Designing a nanobody against a ribonuclease P protein

The target was the protein component of ribonuclease P from Rhodospirillales, possibly just one domain of it. Ribonuclease P trims the 5′ ends of precursor transfer RNAs.

Target sequence: MAGAARLTRLKRRAQFLQVAGKGRKLGRGTLLVQVLEGGGDDATGNARLGFTATKKLGNAVTRNRAKRRMREAARLELGAAPAPGHDIVLVAREAIREAAFGDIRADLVRALDKLGVKREGP

The starting binder was a 126-residue nanobody: QVQLVESGGGLVQAGDSLRLSCAASGRTSDLLVAAWFRQAPGKEREFVAAIDWLGGSTYYADSVRGRFTISKDNAKNTVNLRMNSLKSEDTAIYYCAADDLLSPPPRTRPSDYDYWGQGTQVTVSS

Residues are numbered sequentially along each chain, not by an antibody scheme. The site on the target ran from Lys22 to Gly29, including a strand from Arg24 to Gly27, and also took in Leu32, the loop residue Arg93, and the helical residues Lys114 and Leu115. It was rich in positive charge. The nanobody met it with CDR1, around positions 29 to 32, and CDR3, including positions 99 to 114.

All structures and outcomes here were computed, and remain unverified by experiment. Each trial added mutations to the best design so far, called the template, and was compared with it. Mutations always refer to the nanobody.

Trial 1, S103F+P104D+D114N, ranked far worse than the starting template. In CDR3, Ser103 had rested against the target's Arg24, Pro104 had touched its Lys22 and Gly23, and Asp114 had formed a salt bridge with its Lys114. The variant could not be placed reliably, so its contacts were unknown. Losing proline's rigidity or the charge at 114 may have mattered.

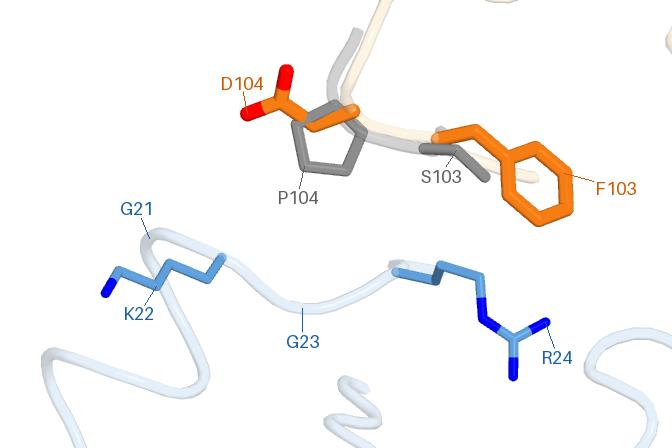
P104D and S103F, overlaid on the earlier pose near target residues Lys22, Gly23 and Arg24, with old side chains gray, new ones orange and the target's residues blue. Here and below, any dashes link polar atoms that lie close in one sampled model; some don't hold up in repeat predictions, and the text doesn't count them.

Trial 2, D30Y+S103M, was predicted to be harmful. Asp30 in CDR1 had lain against the target's Gly27 and Arg28, hydrogen-bonded to the Gly29 backbone and paired with Arg93. Tyrosine could not supply that negative charge, while methionine lengthened the side chain beside Arg24. No dependable pose emerged, and this trial could not separate the two effects.

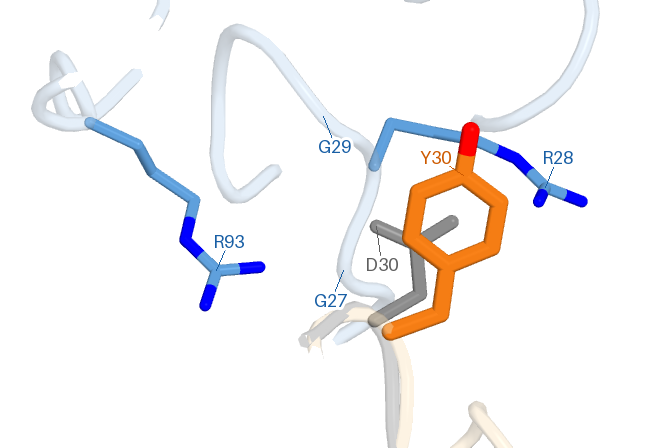
D30Y beside target residues Gly27, Arg28, Gly29 and Arg93.

In trial 3, V33E+L102F+P104Y was expected to reduce affinity greatly. Val33 had made no lasting contact, but Leu102 had shared a backbone hydrogen bond with the target's Lys25. Aromatic rings at 102 and 104 may have crowded the loop against the target strand, although the variant's position was too uncertain to tell.

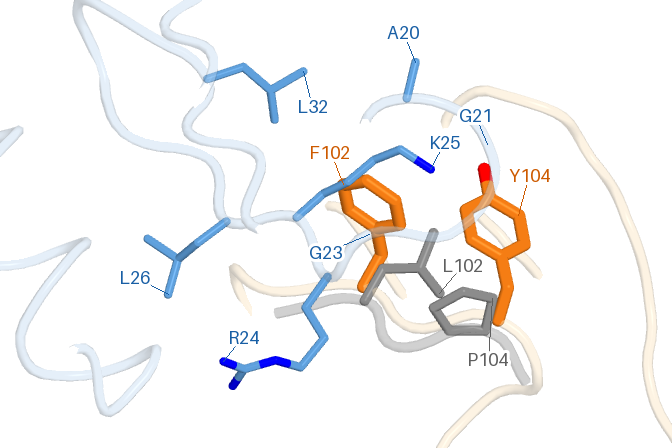
L102F and P104Y, overlaid on the earlier pose near target residues Gly23, Arg24, Lys25 and Leu26.

Trial 4 introduced S29N+D30G+D99R and ranked far worse. Ser29 had made a backbone hydrogen bond to the target's Arg93, and Asp99 a salt bridge to its Lys114. Removing the acid at 30 and reversing the charge at 99 plausibly weakened attraction to this basic surface. The model found no convincing arrangement.

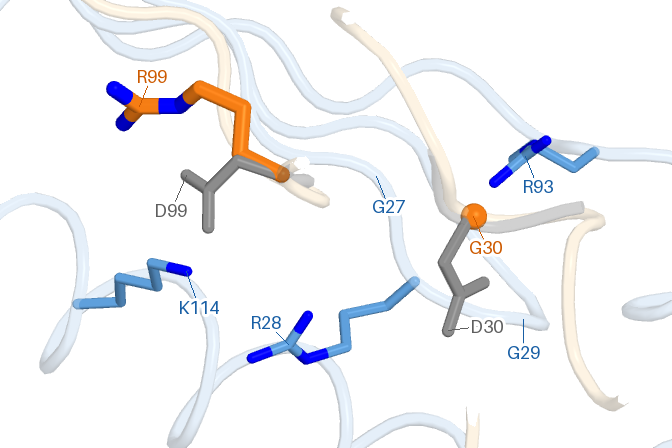
D30G and D99R, overlaid on the earlier pose near target residues Arg28, Arg93 and Lys114.

The mutations of trial 5, D100F+L102S+R107K, were together predicted to be very harmful. Asp100 had bridged the target's Arg28 and Lys114 while bonding backbone to backbone with Gly27. Phenylalanine removed that charge, serine shortened the side chain at 102, and lysine at 107 kept a positive charge where arginine had approached the target's Arg24. With no reliable pose, the lost acid was only one possible cause.

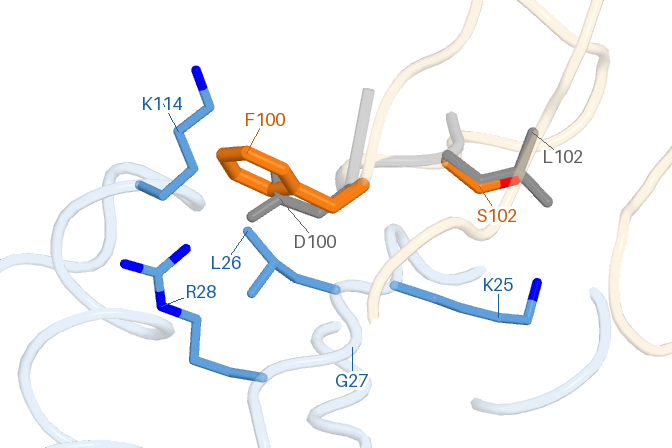
D100F and L102S beside target residues Lys25, Gly27, Arg28 and Lys114.

Trial 6, S29E+D100E+P105K, was expected to enhance affinity, and it became the template. Glu29 kept the backbone hydrogen bond to the target's Arg93. Glu100 retained the links to Gly27 and Lys114 but lost the salt bridge to Arg28, and position 105 made no stable contact before or after. The nanobody's Leu102 now also leaned on the target's Lys25. That packing, or another acid near the basic site, may have helped, but the contacts did not single out any mutation.

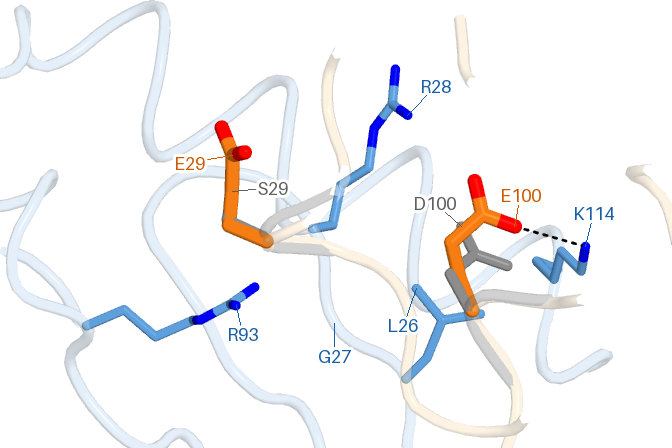
D100E and S29E beside target residues Gly27, Arg28, Arg93 and Lys114.

Against this template, L101Q+L102I ranked far worse in trial 7. Leu101 had made hydrophobic contact with the target's Leu26 and Leu115, a setting that polar glutamine would probably suit less well. Isoleucine at 102 branches closer to the backbone than leucine and may have disturbed the pairing with Lys25. The complex could not be modelled with confidence.

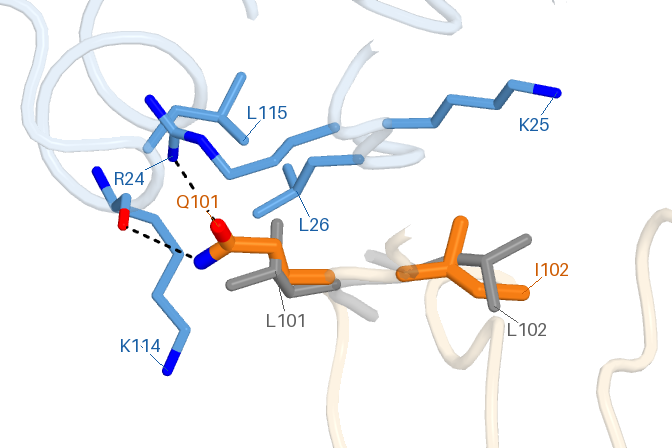
L101Q and L102I beside target residues Lys25, Leu26 and Leu115.

Trial 8, R27F+D99H+L102P, was expected to reduce affinity sharply. The nanobody's Arg27 had no persistent contact, while histidine removed the acid facing the target's Lys114. Proline restricts the backbone and lacks an amide hydrogen, so it was probably a poor fit at 102, where the main chain had bonded to the target's Lys25. No trustworthy pose was available to check this.

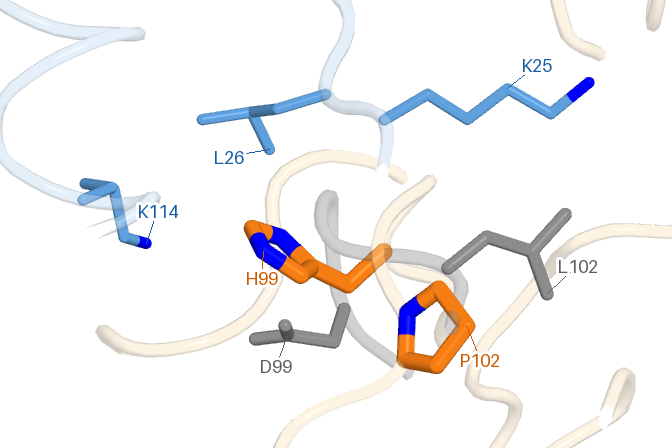
L102P and D99H beside target residues Lys25, Leu26 and Lys114.

In trial 9, E100D+L102T+D114Y ranked far worse. Aspartate at 100 had been compatible with the starting interface, which cast more suspicion on the other mutations. Threonine offered less nonpolar surface to the target's Lys25, and tyrosine could not preserve the salt bridge from Asp114 to the target's Lys114. The variant's placement was unresolved.

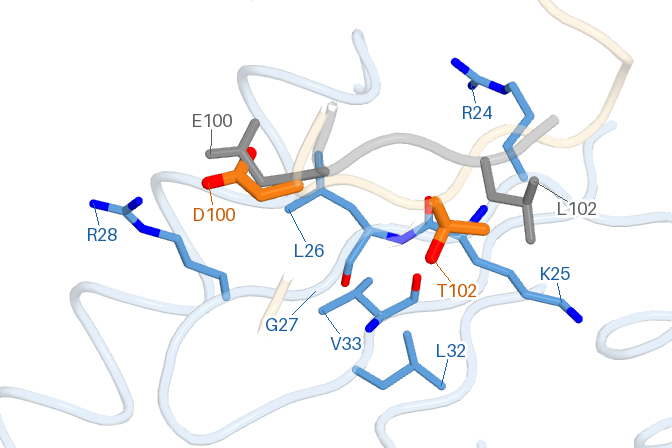
E100D and L102T, overlaid on the earlier pose near target residues Lys25, Leu26, Gly27 and Arg28.

D99S+P104L, in trial 10, was predicted to be strongly harmful. Serine gave up the charge that had paired with the target's Lys114, and leucine replaced a proline lying along Lys22, Gly23 and Arg24. Weaker attraction or a looser CDR3 could have been responsible, but no clear binding geometry was obtained.

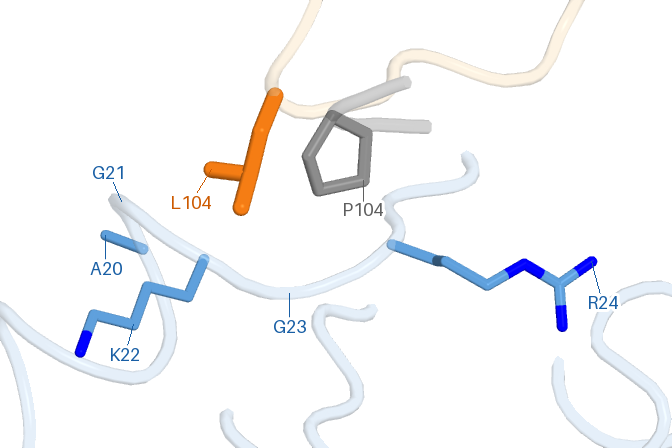
P104L beside target residues Lys22, Gly23 and Arg24.

Trial 11, R27S+L32I+S103Y, ranked far worse. The nanobody's Leu32 had nestled among the target's Lys25, Leu26, Gly27 and Leu32, whereas isoleucine reached only Lys25 and Leu26. Glu100 also lost its salt bridge to Lys114. Tyr103 lay against the target's Arg24, which serine had merely grazed, and position 27 still made no regular contact. The fuller contact at 103 apparently could not offset the losses elsewhere.

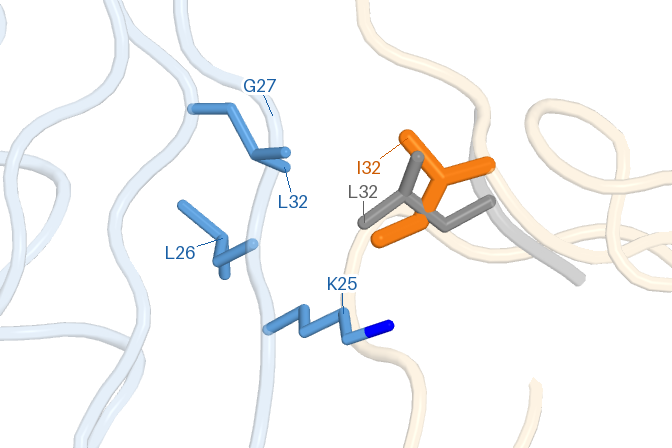
L32I beside target residues Lys25, Leu26, Gly27 and Leu32.

For trial 12, E29W+L32F was expected to reduce affinity substantially. Tryptophan replaced an acid near the target's Arg93 with a large neutral ring. Phenylalanine may have been too bulky for the space that leucine had filled against the target strand. Both explanations were tentative, since the model could not settle on a pose.

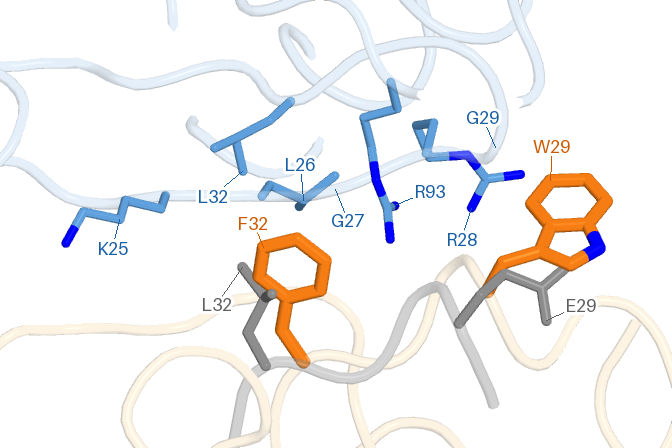
L32F and E29W beside target residues Lys25, Leu26, Leu32 and Arg93.

Trial 13, D99L+D114G, ranked worse. Both aspartates had paired with the target's Lys114, and neither replacement kept a steady contact. Glu100 also lost its backbone bond to the target's Gly27, and Leu101 its contact with Leu26, although Asp30 gained a salt bridge to Arg28. This suggested that one or both acids had helped hold CDR3 against the strand.

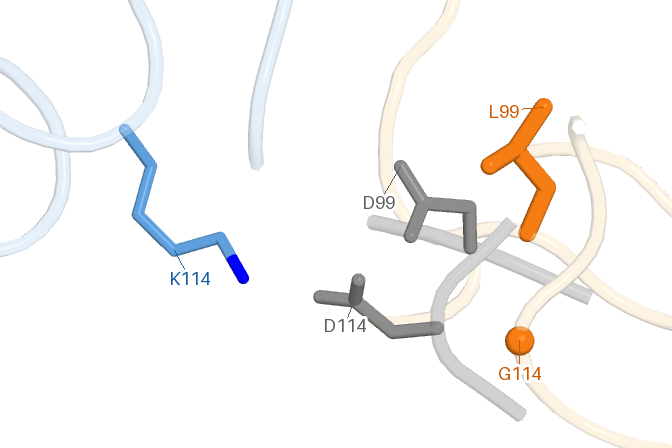
D99L and D114G beside target residue Lys114.

Trial 14, D30E+S103M, was predicted to be helpful and became the template. Glu30 preserved the contacts with the target's Gly27, Arg28 and Gly29, but formed its salt bridge with Arg28 instead of Arg93. Met103 settled against Arg24 more fully than serine had, as suits a flexible nonpolar chain beside the hydrocarbon stem of arginine. S103M had also appeared in trial 2, so the contrast suggested that glutamate suited position 30 better than tyrosine, although the templates differed.

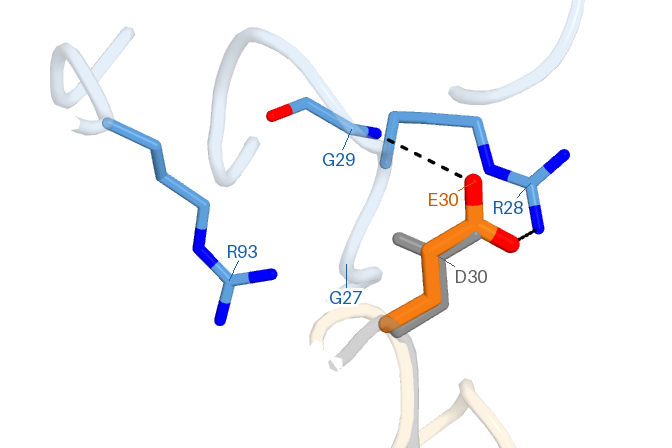
D30E beside target residues Gly27, Arg28, Gly29 and Arg93.

In trial 15, E30W+L101Y ranked far worse. Tryptophan removed the acid paired with the target's Arg28, and tyrosine put a larger, partly polar ring where leucine had touched Leu26. Lost charge and crowding were both plausible causes, but the variant had no credible pose.

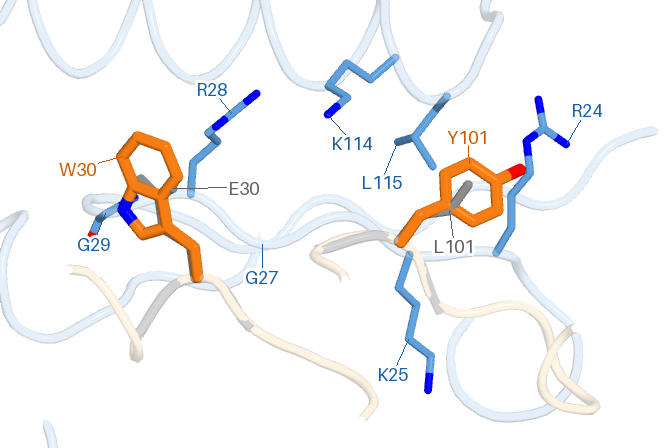
E30W and L101Y beside target residues Lys25, Arg28, Gly29 and Leu115.

The best design overall was therefore that of trial 14, carrying S29E+D30E+D100E+S103M+P105K. It ranked far better than the start, and its interface was predicted with moderate confidence.

Final sequence: QVQLVESGGGLVQAGDSLRLSCAASGRTEELLVAAWFRQAPGKEREFVAAIDWLGGSTYYADSVRGRFTISKDNAKNTVNLRMNSLKSEDTAIYYCAADELLMPKPRTRPSDYDYWGQGTQVTVSS

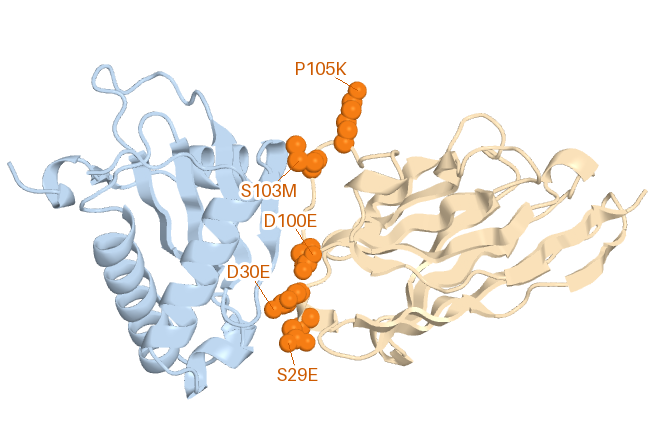
The whole final complex, with the target pale blue, the nanobody pale orange and side chains that differ from the start as orange spheres.

The predictions favored a binder that paired its backbone with the target strand and placed acids beside the surrounding basic residues. In the final model, the nanobody's Glu100 and Leu102 bonded backbone to backbone with the target's Gly27 and Lys25, and Glu29 made a backbone hydrogen bond to Arg93. Glu30 paired with the target's Arg28, Asp114 with its Lys114, and Glu100 with both. Asp99 no longer showed a steady contact, though every variant that replaced it had ranked lower.

For packing, the predictions favored leucines at nanobody positions 32, 101 and 102 against the target's Lys25 and Leu26, with Met103 beside Arg24 and Pro104 beside Gly23 and Arg24. They disfavored variants that removed the acids at 30, 99, 100 or 114, replaced Pro104, or exchanged those leucines for aromatic, polar or beta-branched residues or proline. Because mutations were always combined, these preferences applied more securely to the overall pattern than to any single position.